Scientist: How does a nanobody grip a site where greasy side chains lie among charges and exposed backbone groups? The target is a DUF4176 domain-containing protein from Bacilli.

Target: MDKTSLLPIGSVVYLNEGIIPLMIVARQPIIRIDNEECYLDYAAINQMTGLINVQEFAYFNNEDIRDVVYTGYVGENEERTLAALKEWVMKNKNVSKGKVSDVIAN

Starting nanobody: EVQLVESGGGLVQPGRSLTLSCAASGFTFSDYAGGWYRQAPGKQRELVAAITLGGTKYADSVKGRFTISRDNAKNSIYLQMNSLRPEDTALYYCAAESYTGITSYWGQGTQVTVSS

The two are predicted to dock like this:
């Protein structure tokens, strides 16, 4: 079972608790919550207007997605990229996976 | 200060109707997408209805029974709920979501209970 399966960059989704479309711009971002690093599956921006504010990203995980309305480009390096992201998790077990509730609370 | 305040919840018999209201203060609601969500005990909060510049959207479970509307003069959105069923029992939340960023505002919720 592959627990690191991630949507491609450029995918467009609606979250369980959202009515605006978000475009995925990062996979496996590392962020700081309460002076500790964690990672999540995605960072995204408002699909309709893009990155108007360069520090405004929505962070979320696969389980937070309600609808995938567009799947982004899958290039020839996709399999290698996913393997590298999975390897990073295996090598950095001291960095825990965050939850969307943790990001909202901070 | 930004605030969303829901009202109109209550206990009703199956087949009856309720109207939920959500009044906004501290911002102009028409500049935001509006949404109604609900959360039943032990379940995830789910989108029920949305109203945007592009129109309205409904969950399949409520299509034909629920209607979302907006009154810009009152800075409010509404949810007309007809033909209520026991499975509509939930805490109903109002939300406003930015068209141009990722900011959202949420109300505290109003309880709807459908029971004989």
């Amino acid at each position: 079972m592959d627990k690191t399966s991630l949507l491609p960059i450029g995918s467009v989704v609606y979250l369980n608790e959202g009515i605006i479309p978000l475009m995925i711009v990062a996979r496996q971002p590392i962020i700081r919550i309460d002076n500790e690093e964690c990672y999540l599956d995605y960072a995204a921006i408002n699909q309709m207007t893009g990155l108007i504010n360069v520090q405004e990203f929505a962070y979320f995980n696969n389980e937070d997605i309600r609808d995938v309305v567009y799947t982004g480009y899958v290039g020839e390096n996709e399999e290698r990229t996913l393997a590298a992201l999975k390897e990073w998790v295996m090598k950095n077990k001291n960095v825990s996976k965050g939850k969307v509730s943790d990001v909202i609370a901070n | 200060e930004v605030q969303l305040v829901e009202s109109g919840g209550g206990l009703v018999q199956p087949g009856r109707s309720l109207t939920l209201s959500c009044a906004a203060s501290g911002f102009t609601f028409s500049d935001y997408a509006g949404g109604w969500y609900r959360q039943a005990p032990g379940k995830q909060r789910e989108l029920v209805a949305a109203i945007t510049l592009g129109g309205t959207k409904y969950a399949d479970s409520v299509k034909g029974r629920f209607t979302i509307s907006r009154d810009n003069a009152k800075n409010s959105i509404y949810l007309q709920m007809n033909s209520l069923r026991p499975e509509d029992t939930a805490l109903y939340y109002c939300a406003a979501e930015s068209y141009t960023g990722i900011t959202s505002y949420w109300g505290q919720g109003t309880q709807v209970t459908v029971s004989s």

Colleague: It must match shape while replacing the hydrogen bonds that water supplied. All structures and outcomes here are computed, not measured. Numbering runs sequentially along each chain.

Scientist: Is combining Gly34 to Lys in CDR1, Ala50 to Lys in CDR2 and Gly101 to Ser in CDR3 likely to harm binding? Gly34 grazes target Ile19, Ala50 rests against it, and Gly101's backbone hydrogen-bonds to target Asn46.

Colleague: Yes, likely harmful. No reliable pose emerges. Long, charged lysines may suit the greasy Ile19 poorly, though neither is tested alone.

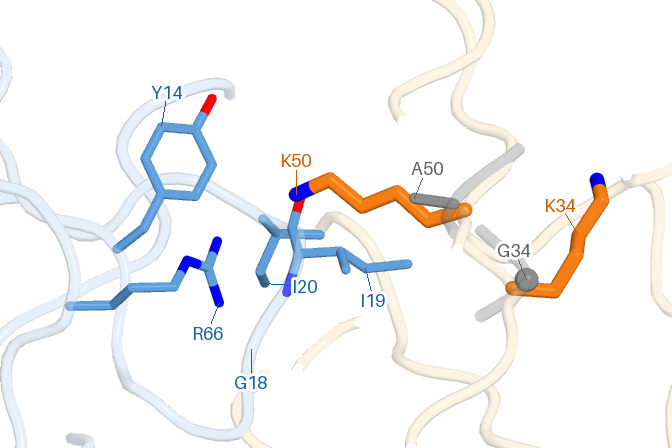
Ala50 to Lys and Gly34 to Lys overlaid on the earlier pose, with old side chains gray, new ones orange, and target residues, including Ile19 and Arg66, blue. In every panel, a dashed line is a polar contact in that particular model; the description keeps to bonds found in a majority of the models.

Scientist: Is Ser104 to Leu in CDR3 likely to make the binder stickier? The serine has no lasting target contact.

Colleague: No, likely less sticky. The pose is uncertain, so contacts cannot explain why.

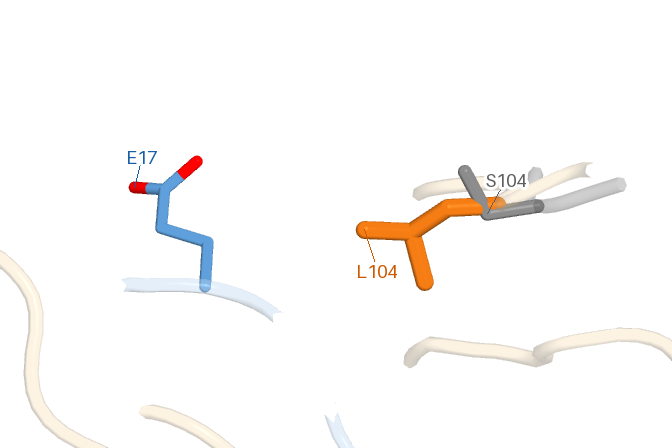
Ser104 to Leu beside target Glu17.

Scientist: Gly101 to Ser alone, where the backbone bonds to target Asn46, would impair recognition. True?

Colleague: Not true; predicted recognition improves, making this the current lead. The bond persists, and binder Tyr99 gains contact with target Met48. Serine may steady the loop, and the earlier loss now points toward the lysines.

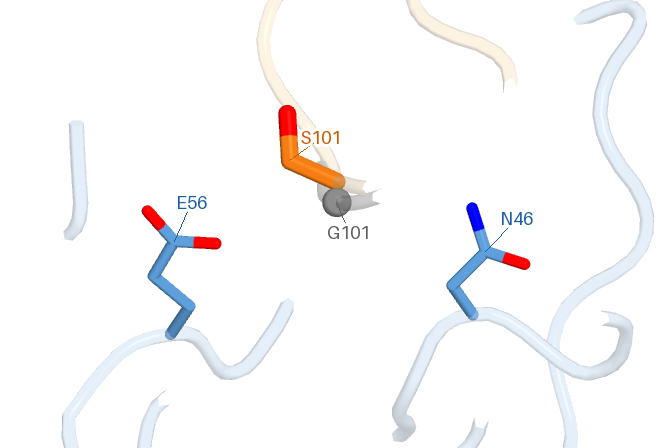
Gly101 to Ser near target Asn46 and Glu56.

Scientist: Is Ser98 to Gly worth pursuing? This CDR3 serine only brushes target Ile20 and Asn46.

Colleague: No, it is predicted to bind worse, without a settled pose. Glycine may leave the loop too flexible.

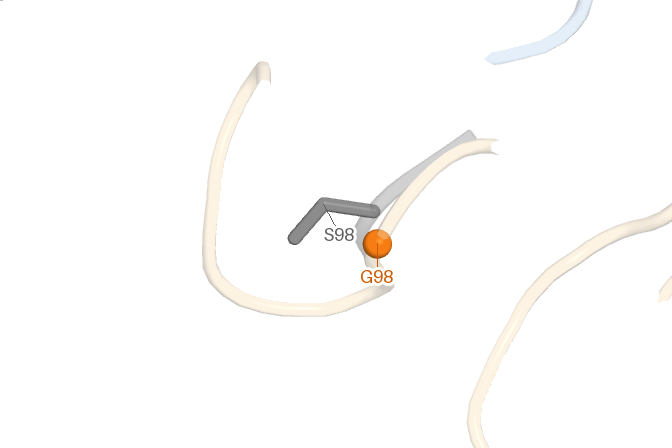
Ser98 to Gly overlaid on the earlier pose, with no target residue close enough to draw.

Scientist: How does Ser101 to Lys affect recognition, given that serine's backbone bond to target Asn46?

Colleague: Predicted recognition suffers, and the placement is unclear. Lysine may be too long here, despite target Glu56 nearby.

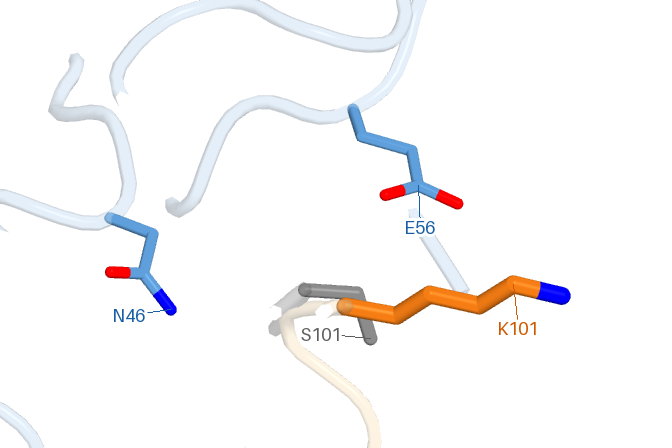
Ser101 to Lys overlaid on the earlier pose, near target Asn46 and Glu56.

Scientist: Is Glu97 to Leu in CDR3 likely to be harmful? The glutamate lies against target Gly18 and Ile19, hydrogen-bonding to the latter's backbone.

Colleague: Yes, likely very harmful, with no dependable pose. Leucine's side chain cannot accept a hydrogen bond, which probably outweighs any greasy contact it offers.

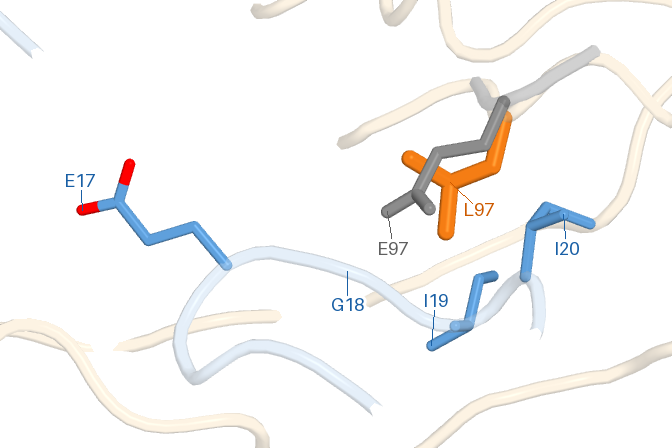
Glu97 to Leu overlaid on the earlier pose, near target Gly18, Ile19 and Ile20.

Scientist: Would Lys57 to His, Glu97 to Leu and Ile102 to Leu together make it stickier? CDR2's Lys57 sits near the similarly charged target Arg66, Glu97 holds target Ile19's backbone, and CDR3's Ile102 touches target Glu56, Phe57 and Ala58.

Colleague: No, likely far less sticky, and the pose is unresolved. Losing Glu97 could suffice, so the other mutations cannot be judged.

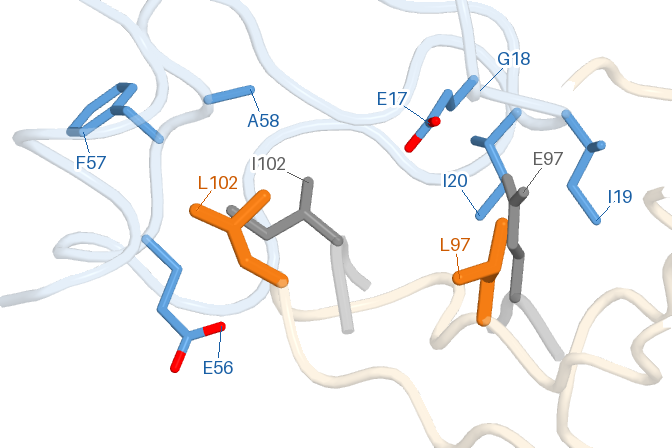
Ile102 to Leu and Glu97 to Leu, with target Ile19, Ile20, Phe57 and Ala58.

Scientist: Is Ile102 to Tyr worth pursuing, at that same patch of target Glu56, Phe57 and Ala58?

Colleague: Yes, it is predicted to bind better and becomes the current lead. Tyrosine contacts target Leu22, Ile45, Asn46, Phe57 and Ala58, and hydrogen-bonds to Asn46's backbone. A large ring with a polar tip seems to suit this mixed surface. Elsewhere, binder Ala33 and Glu97 gain contact with target Ile20, and binder Thr52 with target Met48. Binder Arg45 loses its packing against target Glu17, as do binder Leu47 and Ala50 against target Ile19.

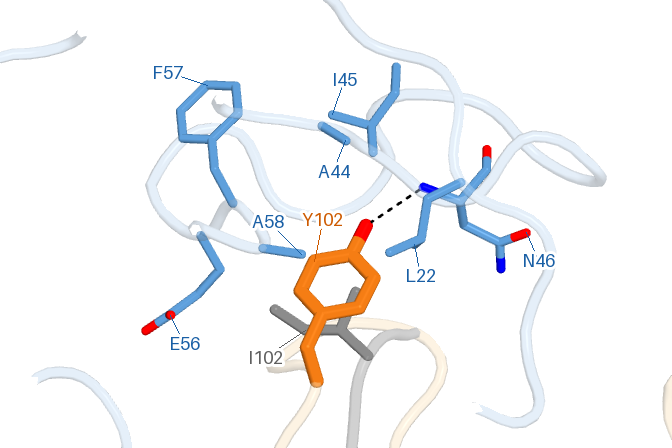
Ile102 to Tyr among target Leu22, Ile45, Asn46, Phe57 and Ala58.

Scientist: Help me understand Thr100 to Ser in CDR3. The threonine now leans on target Ile52.

Colleague: Predicted recognition looks essentially the same, so threonine stays. Serine keeps that contact, and binder Ser101 picks up target Glu56. The methyl group appears dispensable.

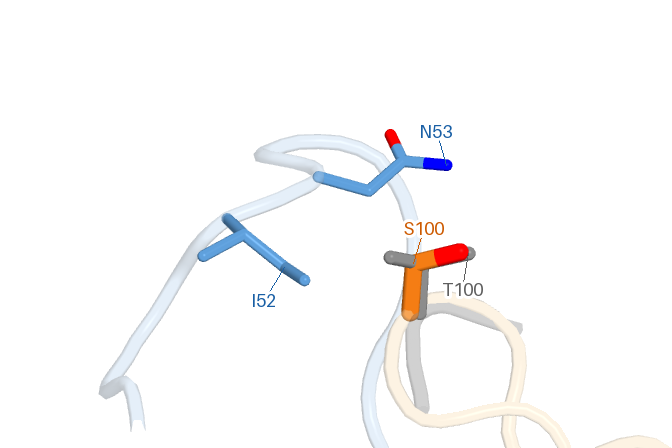
Thr100 to Ser beside target Ile52 and Asn53.

Scientist: Is Glu97 to Arg likely to hurt? Glutamate now touches target Ile19 and Ile20 and bonds to both backbones.

Colleague: Yes, likely severely, with no trustworthy pose. Arginine is longer, positive and a hydrogen-bond donor, where the target backbone apparently needs an acceptor.

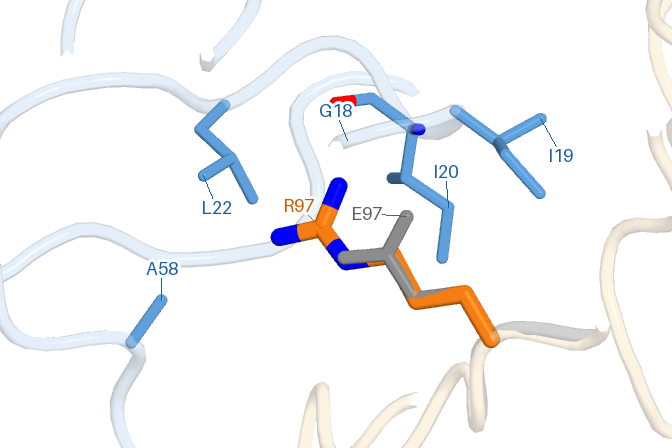
Glu97 to Arg overlaid on the earlier pose, near target Gly18, Ile19 and Ile20.

Scientist: Are Ala33 to Gly, Lys57 to Arg and Ser104 to Leu together likely to make it stickier? CDR1's Ala33 meets target Ile19 and Ile20, Lys57 skims target Tyr14, and Ser104 has no regular partner.

Colleague: Yes, likely stickier, and all three enter the current lead. Arg57 lies against target Tyr14 and forms a salt bridge with Asp67, though the target's positive Arg66 is close. Leu104 reaches target Glu17, Gly33 just grazes target Ile19, and Ser101 gains target Glu56. The salt bridge may help, but no mutation can take sole credit. Leu104 alone is unfavorable in the starting design, so context may matter.

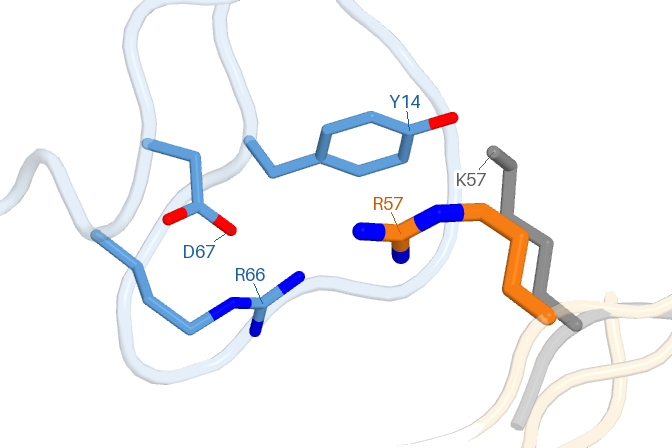
Lys57 to Arg with target Tyr14, Arg66 and Asp67.

Scientist: Tyr102 to His would impair recognition. True? Tyrosine spans target Leu22, Ile45, Asn46, Phe57 and Ala58, bonding to Asn46's backbone.

Colleague: True, predicted recognition falls sharply. Histidine keeps the other contacts but loses Leu22 and the hydrogen bond, probably because it is too short.

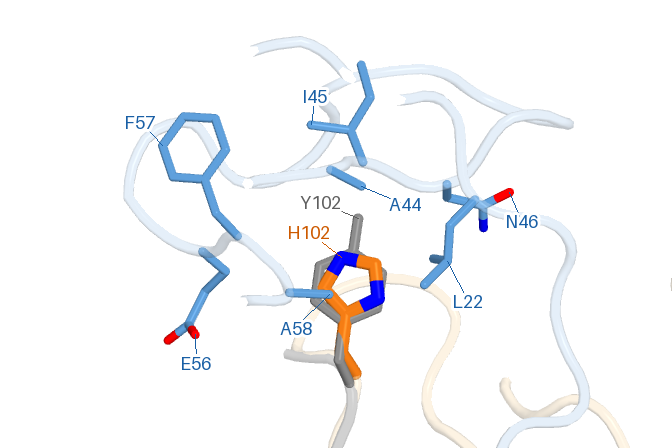
Tyr102 to His among target Leu22, Ile45, Asn46 and Phe57.

Scientist: Is a candidate with Gly33 to Ala, Ser101 to Gly and Tyr102 to Ile worth pursuing? Gly33 brushes target Ile19, Ser101 touches target Glu56, and Tyr102 covers the patch around target Asn46.

Colleague: No, it is expected to bind far worse, and finds no convincing pose. It undoes two individually favorable mutations, at 101 and 102, which plausibly explains the drop.

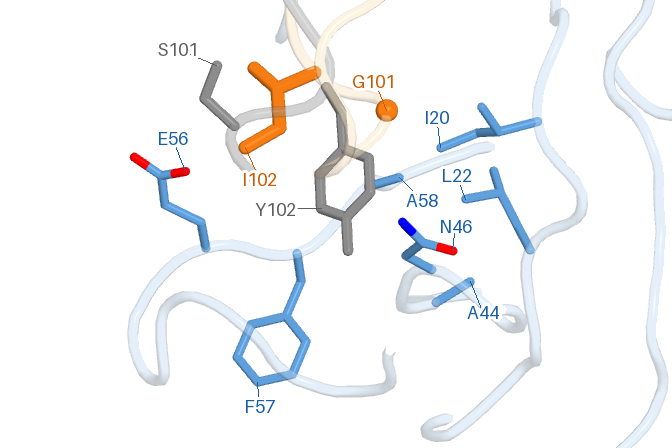
Tyr102 to Ile and Ser101 to Gly near target Leu22, Asn46 and Glu56.

Scientist: What does Gly33 to Ile do to recognition? Glycine hardly reaches target Ile19.

Colleague: Predicted recognition suffers greatly, leaving the pose uncertain. Glycine and alanine both fit here, so a bulky branched side chain probably crowds the interface.

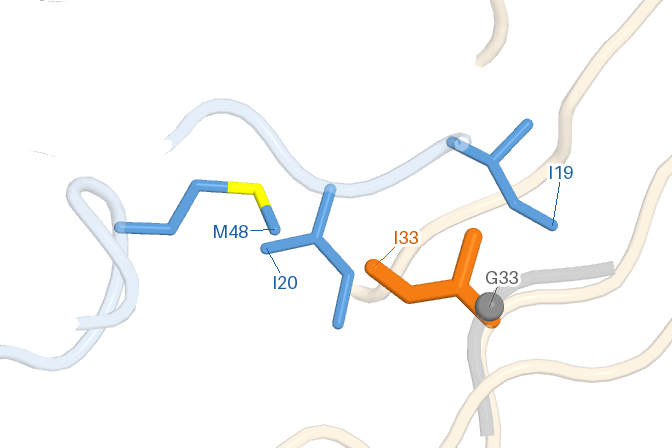
Gly33 to Ile near target Ile19, Ile20 and Met48.

Scientist: Is Thr100 to Ser likely to be harmful in the current lead? Threonine still touches target Ile52.

Colleague: No, likely neutral, and it is not adopted. Serine meets Ile52 too, again suggesting that the methyl adds little.

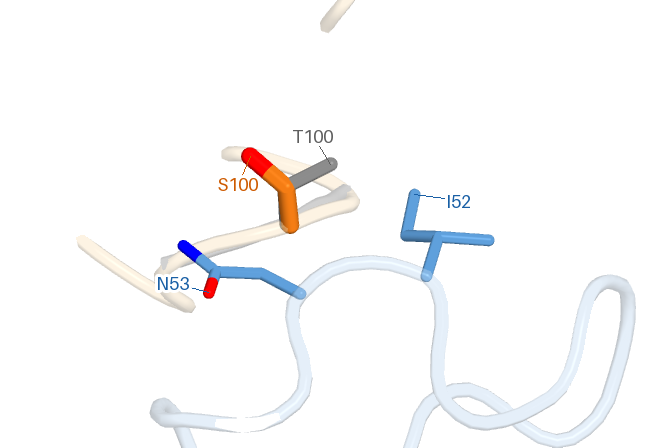
Thr100 to Ser with target Ile52 and Asn53.

Scientist: Would Leu53 to Ile in CDR2 make it stickier? Leucine lightly touches target Met48 and Thr49.

Colleague: No, likely unchanged, so leucine stays. Isoleucine settles against Met48, but this similarly greasy shape seems to offer no net gain.

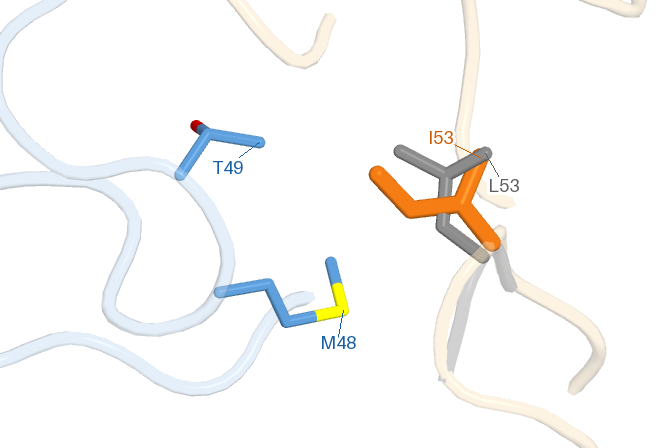
Leu53 to Ile beside target Met48 and Thr49.

Scientist: Arg57 to Lys, Ser101 to Ala and Tyr102 to Ile together would impair recognition. True? Arg57 engages target Tyr14 and Asp67, Ser101 meets target Glu56, and Tyr102 holds the patch around target Asn46.

Colleague: True, predicted recognition is badly impaired, with no credible pose. Losing tyrosine probably contributes, but the effects cannot be separated.

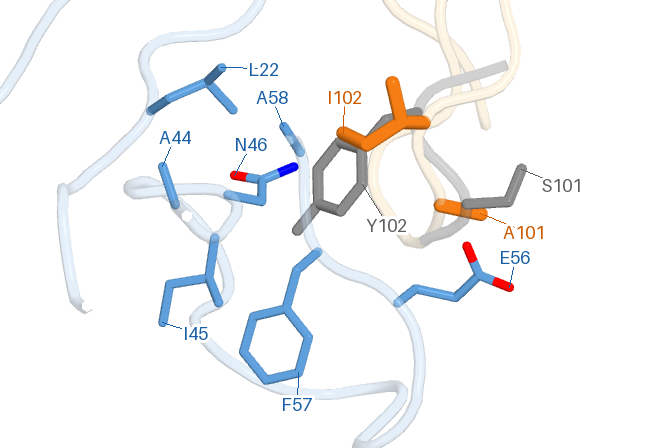
Tyr102 to Ile and Ser101 to Ala near target Leu22, Asn46 and Glu56.

Scientist: Which candidate is best overall?

Colleague: The one carrying Ala33 to Gly, Lys57 to Arg, Gly101 to Ser, Ile102 to Tyr and Ser104 to Leu. It is predicted to bind far better than the start, with moderate confidence in its interface.

Its sequence: EVQLVESGGGLVQPGRSLTLSCAASGFTFSDYGGGWYRQAPGKQRELVAAITLGGTRYADSVKGRFTISRDNAKNSIYLQMNSLRPEDTALYYCAAESYTSYTLYWGQGTQVTVSS

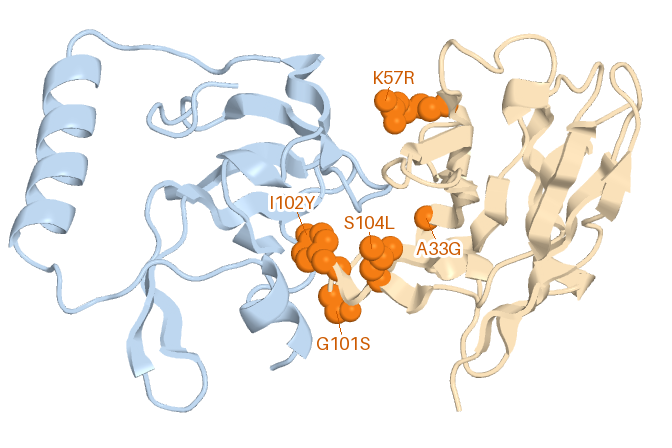
The whole final complex, with target pale blue, binder pale orange and side chains that differ from the start as orange spheres.

Scientist: So what does this target want from a binder?

Colleague: The predictions favor a CDR3 that combines packing with hydrogen bonds to the target backbone. Binder Glu97 supplies an acceptor for target Ile19 and Ile20, while Tyr102 supplies a long, polar-tipped ring reaching target Leu22 and Asn46. Serine is preferred over glycine at binder positions 98 and 101.

Gly33, Arg57 and Leu104 are favored as a group, with the arginine facing target Tyr14 and Asp67. Binder positions 53 and 100 tolerate conservative swaps. The predictions argue against leucine or arginine at 97, histidine or isoleucine at 102, bulk at 33, lysine at 101 and, less certainly, paired lysines at 34 and 50.